# An antibody Fv against the helical face of DhaM

The surface we are looking at today is mostly helix, with an adjoining loop and strand, and it mixes hydrophobic patches with acidic side chains. It belongs to DhaM, the phosphoryl donor subunit of dihydroxyacetone kinase from Bacillota.

The target sequence: MVGIVVVSHSFDLAKDIKKLCKEIASNAHIAAAGGTEDGRFGTDVKRIIDAINEVYSEDGVIIIFDMGSAYNSAEMAVDCIDECKKDKIEIIDTAFVEGSLTAAVEAGIGKNIDEIKRILNTMCLNKMP

The starting Fv: VH: EVQLVESGGGLVQPGGSLRLSCAASGFTSPDGQDHWVRQSPGKGLEWVARIIVKYNFVRYADSVKGRFTISADTSKNTAYLQMNSLRAEDTAIYYCSRSESRFRRGMEYWGQGTLVTVSS VL: DIQMTQSPILLSASVGDRVTITCRASQDVERKVAWYQQRTNGSPRLLIYSATNLYSGVPSRFSGSRSGTDFTLTISSLQPEDEADYYCQQSYRGTLTFGAGTKVEIK

This is the structural model for those sequences.
């Protein structure tokens, strides 16, 4: 099953998006990476790496982010993760709420990473810096 | 002004070891990425290794993996490249460079290079 | 392994000419391409980052562009001090690869 990581500047927003996704797709493999190490608004590369490793499988991982600076942190996390995993990880520019819900549902019904990416690209917001 | 100065190059026999240093001045941020890039005589540039000092995350080119180790000492603002099991094809000028990972602007600062010659 | 195929290998031009150097990536690397200048006996110098962004202190005659996996460095009006080797470099997913280089000579 494709794993899903939601990255937000807000710890609580990432957590609540994960919670909402689990309500709709109870079997989804989803992890939240929000906020900084010291609890402020921002992102943490180590938290993103840990979230990727939590949901990683041979089916890959999709990362969805709230804003452009969260993209930079997600990109660094992928740059730093084990080389055997990096090619199965996709960072997708899509609507944060609607895209996360869609990804969770589609992963839960067994869609592969390319099928999900195609759907998520229809909601692209050009958030990548 | 930001400056990077490499040292530790020299002549070494195959199978030998060298440790290169990259001393930085004018830098205050621990968040950058330190790189080593080499250039063989009459050839182009080849990336060798990178460290993100804040997290101690390292990555190596396949050609040096298992033989070279990149590290950093934040108290000395210095990055190192430990080169073991040296081969003739490792002969090159070795540059250190730095990029700001937060801004992702490529390799913004470069040293002058240090020559490593691996020959019998 | 991502290959950066750079062309031409050698370019000879006159002062004032418009010069174009290209790199083709073997796969999608997004906008993660930088361009470097290296003068004889000098260290590399960053010119362009993120495919199109001019680095601070670099003359405005330098520009970068992207079309899919094709990347271009342009010098709008070649100057004598632009005689150098030029390299593209991709940084997609933490793996870095340089092109083979282009030598630009003044006629």
């Amino acid at each position: 099953m494709v794993g899903i990581v939601v990255v937000s500047h807000s710890f609580d927003l990432a957590k609540d998006i994960k919670k909402l996704c689990k309500e709709i797709a109870s079997n989804a493999h989803i992890a939240a990476a929000g906020g900084t190490e010291d609890g402020r608004f921002g992102t943490d590369v180590k938290r993103i790496i840990d979230a990727i490793n939590e949901v990683y499988s041979e089916d890959g991982v999709i990362i969805i982010f709230d804003m452009g600076s969260a993209y930079n942190s997600a990109e660094m996390a992928v740059d730093c993760i084990d080389e055997c995993k990096k090619d199965k990880i996709e960072i997708i520019d899509t609507a944060f709420v609607e895209g996360s819900l869609t990804a969770a549902v589609e992963a839960g019904i067994g869609k592969n990473i390319d099928e999900i990416k195609r759907i998520l690209n229809t909601m692209c917001l050009n958030k990548m810096p | 002004e930001v400056q990077l100065v490499e040292s530790g190059g020299g002549l070494v026999q195959p199978g030998g070891s060298l440790r290169l240093s990259c001393a930085a001045s004018g830098f205050t941020s621990p968040d950058g990425q330190d790189h080593w890039v080499r250039q063989s005589p009459g050839k182009g540039l080849e990336w060798v290794a990178r460290i993100i000092v804040k997290y101690n995350f390292v990555r190596y080119a396949d050609s040096v993996k298992g033989r070279f180790t990149i590290s950093a000492d934040t108290s000395k603002n210095t990055a190192y490249l430990q080169m073991n099991s040296l081969r003739a094809e490792d002969t090159a000028i070795y540059y250190c460079s730095r990029s700001e990972s937060r801004f992702r602007r490529g390799m913004e600062y470069w040293g002058q290079g240090t020559l490593v010659t691996v020959s019998s | 392994d991502i290959q950066m195929t750079q062309s031409p290998i050698l370019l000879s031009a006159s002062v004032g000419d418009r010069v174009t150097i290209t790199c083709r990536a073997s796969q999608d690397v997004e906008r993660k391409v930088a361009w470097y200048q290296q003068r004889t006996n000098g260290s590399p110098r960053l010119l362009i980052y993120s495919a199109t962004n001019l680095y601070s202190g670099v003359p405005s005659r330098f520009s970068g562009s992207r079309s899919g996996t094709d990347f271009t460095l342009t010098i709008s009006s070649l100057q004598p001090e632009d005689e150098a080797d030029y390299y593209c470099q991709q940084s997609y997913r933490g793996t870095l690869t340089f092109g083979a280089g282009t030598k630009v000579e003044i006629k």

Every structure and every effect on binding here was computed, and none was measured. I'll mark antibody residues HC or LC, for heavy or light chain, numbered sequentially along each; unmarked residues are the target's.

At the start, the heavy chain covered V45, I49, M76 and C80, the light chain reached Y71, K86 and E90, and both met E75 and D79. Each variant was built on the best design so far, the baseline, and compared with it.

## The light-chain edge

We began with LC E30R/R93K. LC E30, in CDR-L1, hydrogen-bonded to Y71 but sat near the like charge of E75. LC R93, in CDR-L3, lay against V78, bonded to the backbone of K86 and I89, and formed a salt bridge with E90. The pair yielded a binder predicted to grip the target more firmly, and it became the baseline. LC R30 reached M128 and the backbone of I91, while LC K93 kept most of the arginine's contacts and leaned on K86. Relieving repulsion from E75 may have helped, though neither substitution was tested alone.

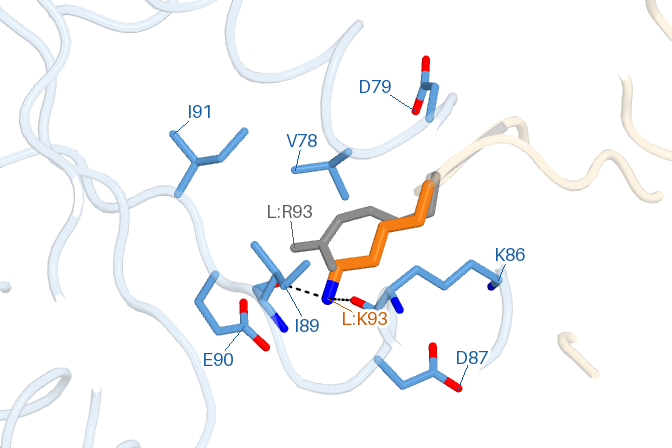
LC R93K beside V78, K86, I89 and E90, with the old side chain in gray, the new in orange and target residues in blue. The close-ups each come from a single predicted structure, whose polar contacts are dashed; the text goes by what most predictions agree on, which may be fewer bonds.

## The heavy-chain contacts

Next came HC R59V/R104A. HC R59, in CDR-H2, hydrogen-bonded to the backbone of V78, D79 and I81 and rested on E83. HC R104, in CDR-H3, touched M76 and paired with E75 and D79. The change seemed to diminish predicted affinity. Neither short side chain held a lasting contact, and the framework salt bridge from HC K65 to E83 disappeared. Lost polar contacts probably mattered, but this variant could not apportion the blame.

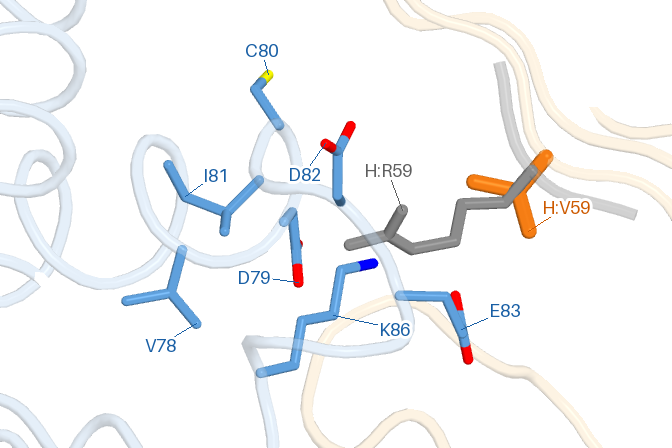
HC R59V beside V78, D79, I81 and E83.

HC Y55A removed a CDR-H2 ring that lay against V45 and K46. The predicted change in binding was a large decrease. Alanine only grazed V45, I49 and C80, and neighboring HC F57 lost I49. The ring apparently filled a hydrophobic patch that a methyl group could not cover.

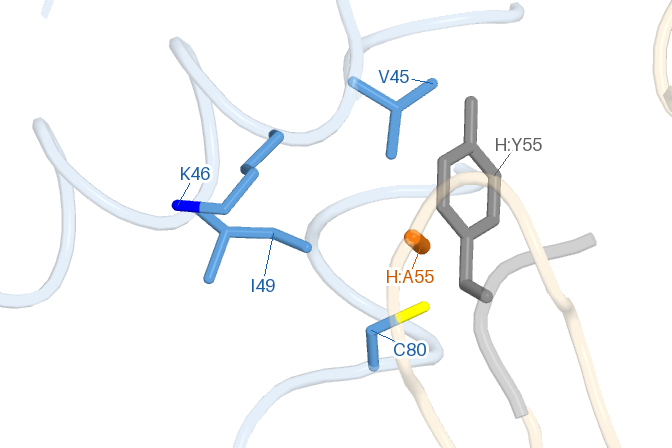
HC Y55A with V45, K46, I49 and C80.

In HC R50N/LC S91N, both sites faced D79: HC R50 bonded to its backbone, and LC S91 just brushed it. What this did, basically, was leave predicted binding about where it was, so the baseline stayed. Neither asparagine found a steady partner, and HC I52 and HC F57 lost some packing. HC R59 gained a salt bridge to E83, which may have compensated.

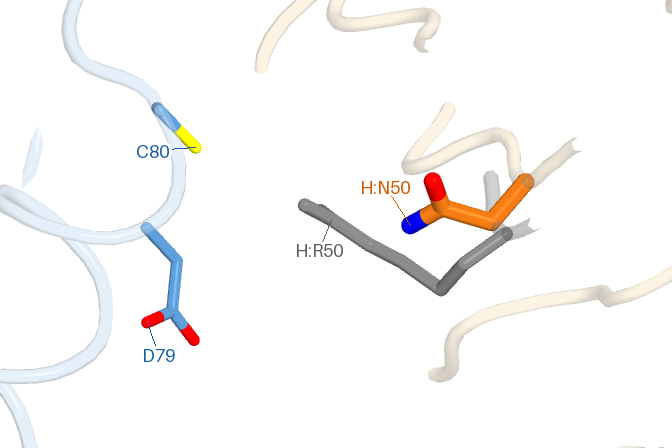
HC R50N near D79 and C80.

HC R59F/LC R30L put hydrophobic residues in place of the arginine bonded to the backbone of V78, D79 and I81 and the one reaching I91 and M128. This gave a binder expected to hold the target less firmly. HC F59 settled against D79 and C80, while LC L30 hardly reached Y71. Neither side chain can donate hydrogen bonds, a plausible cost at either site.

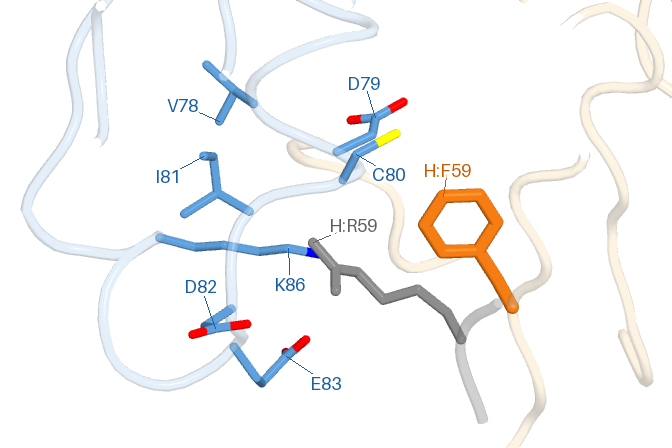
HC R59F with V78, D79, C80, I81 and E83.

With HC Y55R, we returned to the tyrosine over V45 and K46. The substitution appeared to diminish predicted affinity sharply. No reliable pose emerged, so I have no new contacts to describe. Taken with alanine, this suggested a need for broad, uncharged bulk; arginine would also bring positive charge toward K46.

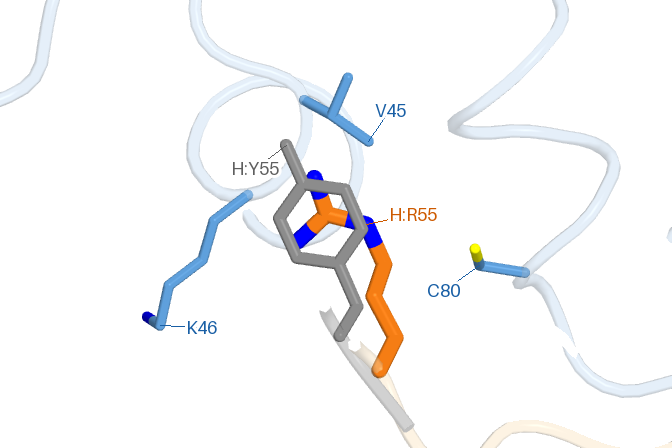
HC Y55R with V45, K46 and C80.

## The central helix and its end

LC K32R changed a CDR-L1 lysine that rested on E75 and formed a salt bridge with it. The computed effect was an increase in binding, and this became the baseline. LC R32 kept E75 and added a salt bridge to D79, while HC R104 let go of D79 and M76. Arginine's broad guanidinium group probably suited these acids, which sit a helical turn apart.

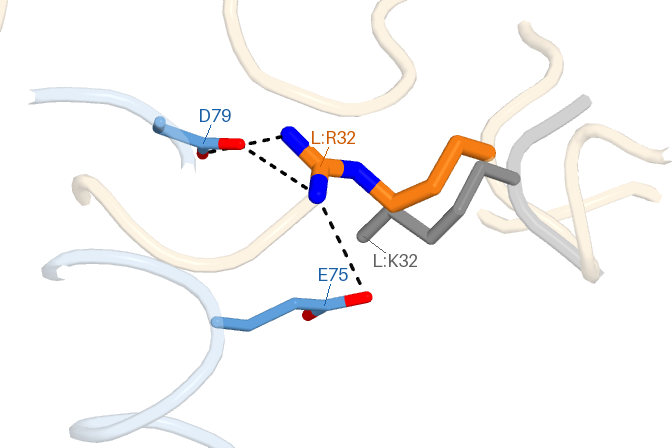
LC K32R beside E75 and D79.

HC F57S replaced the CDR-H2 phenylalanine lying on I49 and C80. In the model, what it did was boost binding greatly, and we carried it forward. Serine stayed against C80 and hydrogen-bonded to its backbone. Meanwhile, HC Y55 gained contact with I49 and C80. My reading is that the small residue supplied a polar bond while making room for the tyrosine, so an edit can act through its neighbor.

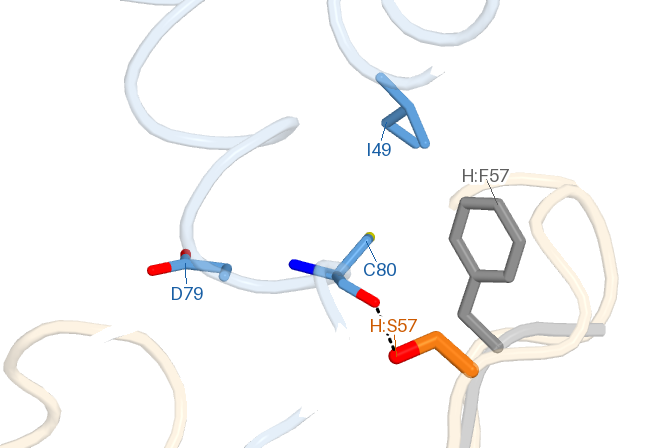
HC F57S with I49, D79 and C80.

## Around CDR-L3

LC T95W enlarged a threonine that by now only skimmed E83 and K86. The resulting binder was predicted to grip far less firmly. Tryptophan did pack against both, but HC R59 lost its hold on E83 and the V78 backbone. The large ring may have crowded that arginine, buying new contact at the expense of existing ones.

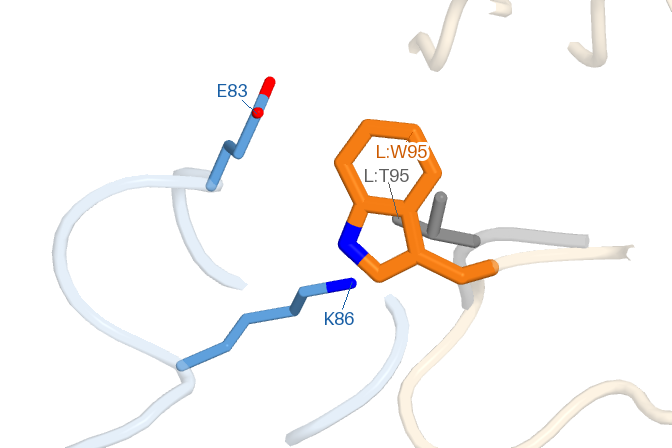
LC T95W beside E83 and K86.

LC K93E/G94V altered the lysine that lay on V78 and K86 and bonded to the backbone of K86 and I89, along with the glycine whose backbone bonded to D79. Predicted affinity fell steeply, and the complex could not be placed with confidence. Glutamate cannot donate bonds to backbone carbonyls, and valine may not fit where glycine did. Either could have been responsible.

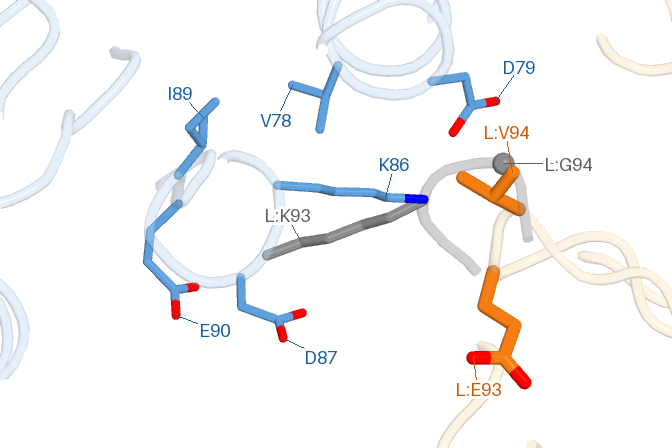
LC K93E/G94V with V78, D79, K86, I89 and E90.

LC S91R/G94N changed that glycine again, together with the serine at the fringe of D79. The predicted change was a large decrease, again without a trustworthy pose. Both variants lacking LC G94 had fared badly, hinting that the loop needed glycine's small size or flexibility, but each carried another substitution.

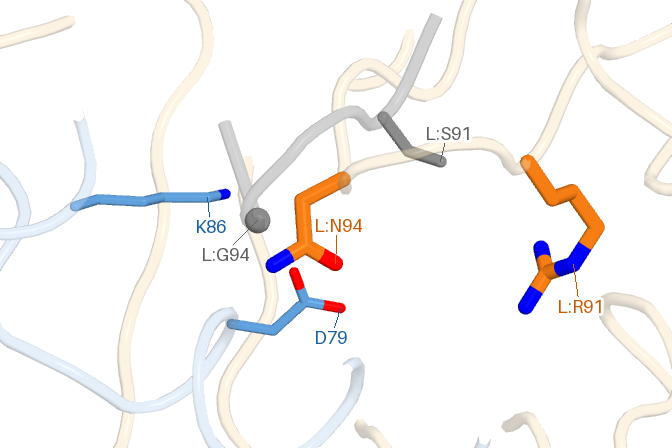
LC S91R/G94N near D79 and K86.

## CDR-H3 and CDR-H2

HC R104K swapped an arginine whose remaining contact was a salt bridge to E75. Basically, it left modelled binding as it was, and the baseline stood. Lysine made no consistent contact, so that bridge seemed dispensable, perhaps because LC R32 already engaged E75.

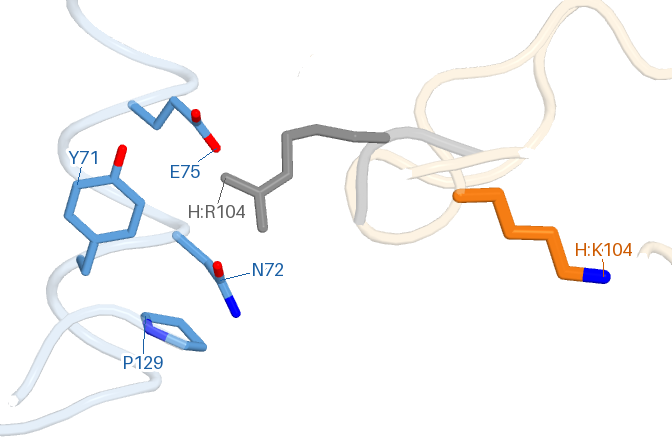
HC R104K near Y71, N72 and E75.

HC S57V/R59Y replaced the serine bonded to the C80 backbone and the arginine bonded to the backbone around it. This yielded a binder expected to grip much less firmly, with no dependable pose. Losing those hydrogen bonds was a likely cause, though the substitutions could not be separated.

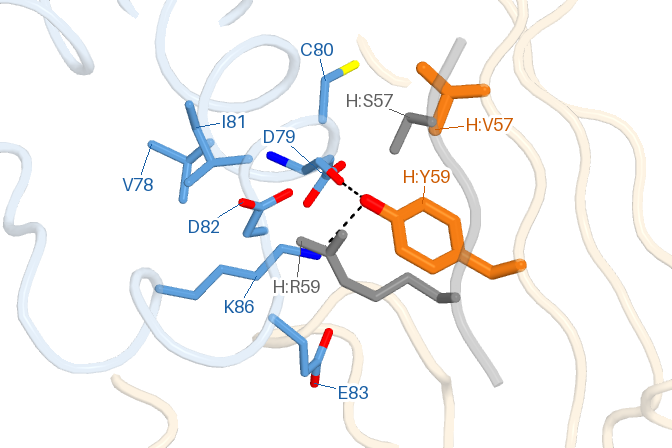
HC S57V/R59Y along V78, D79, C80, I81 and E83.

HC R104E reversed the charge on the arginine paired with E75. It seemed to leave predicted affinity about intact, and the baseline was kept. The glutamate sat near D79, like charge to like, so the contacts do not explain the tolerance. On this baseline, the position apparently contributed little.

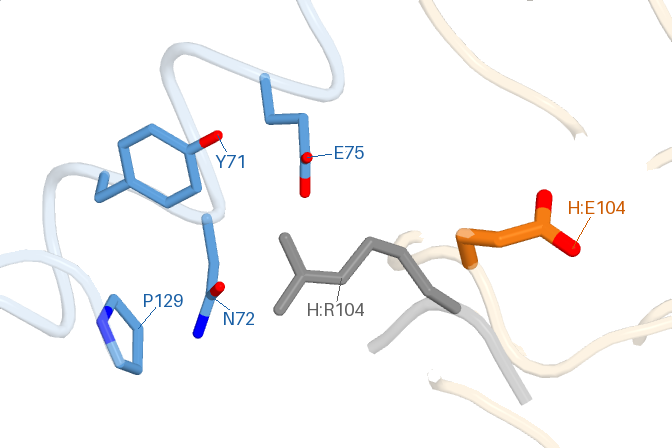
HC R104E near Y71, N72 and E75.

HC D31W/S57R changed a CDR-H1 aspartate that scarcely met M76, plus the serine on C80. The computed result was a large decrease in binding. HC W31 found no steady partner. HC R57 kept the C80 backbone bond and even added a salt bridge to D82, but HC Y55 lost I49 and HC R59 lost V78. Crowding by the new arginine was plausible, although the tryptophan might have contributed.

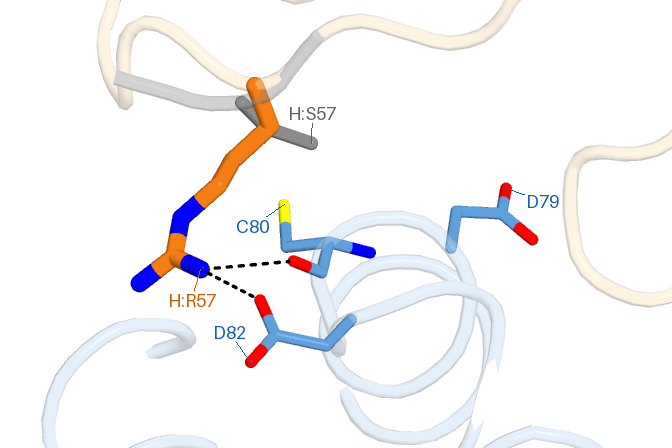
HC S57R with D79, C80 and D82.

HC S57M changed only that serine, with its packing and backbone bond at C80. What it did was reduce predicted binding greatly. Methionine still touched C80, but the hydrogen bond was gone, and HC Y55 again lost I49. That tyrosine contact was absent with phenylalanine, arginine and methionine next door, supporting the idea that serine's size mattered.

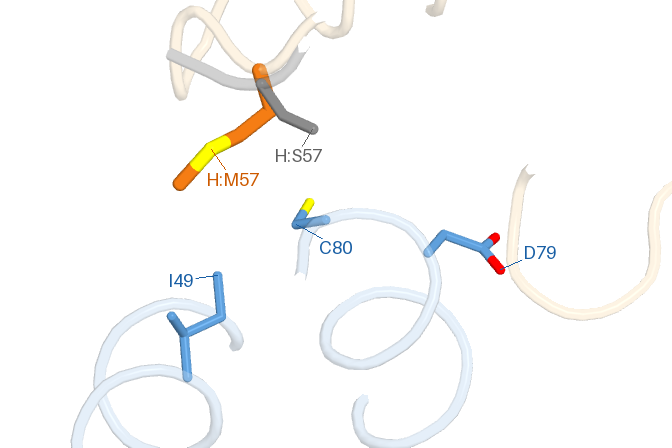
HC S57M with I49, D79 and C80.

## What this surface wants

The best design carried HC F57S and LC E30R/K32R/R93K. It was predicted to bind far better than the start, with a confidently modelled interface.

Its sequence: VH: EVQLVESGGGLVQPGGSLRLSCAASGFTSPDGQDHWVRQSPGKGLEWVARIIVKYNSVRYADSVKGRFTISADTSKNTAYLQMNSLRAEDTAIYYCSRSESRFRRGMEYWGQGTLVTVSS VL: DIQMTQSPILLSASVGDRVTITCRASQDVRRRVAWYQQRTNGSPRLLIYSATNLYSGVPSRFSGSRSGTDFTLTISSLQPEDEADYYCQQSYKGTLTFGAGTKVEIK

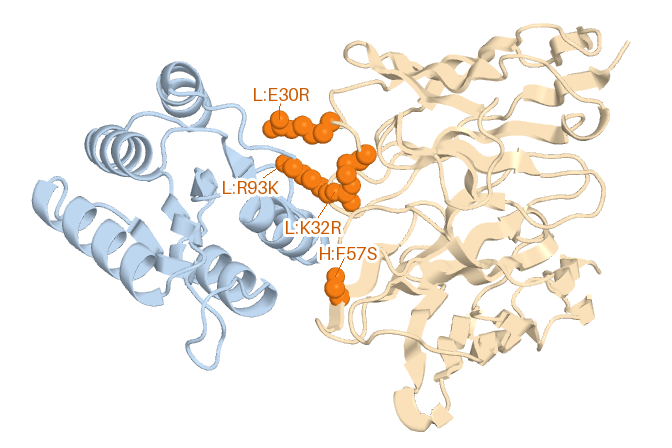
The whole final complex, with the target in pale blue, the binder in pale orange and side chains that differ from the start as orange spheres.

The predictions favored an aromatic ring at HC 55, covering V45, I49 and C80, beside a small hydrogen-bonding residue at HC 57 that met the C80 backbone. They favored arginine at LC 32, spanning E75 and D79. With less certainty, because these positions only changed in pairs, they supported arginine at HC 59 against the backbone of V78, D79 and I81, arginine at LC 30 near M128, lysine at LC 93 by K86 and I89, and glycine at LC 94 against D79.

HC 104 tolerated either charge once LC R32 and HC S57 were present. The predictions argued against shrinking or charging HC 55, adding bulk at HC 57 or LC 95, and trading backbone-binding side chains for hydrophobic ones. Above all, they favored residues that made their own contacts while leaving their neighbors room to do the same.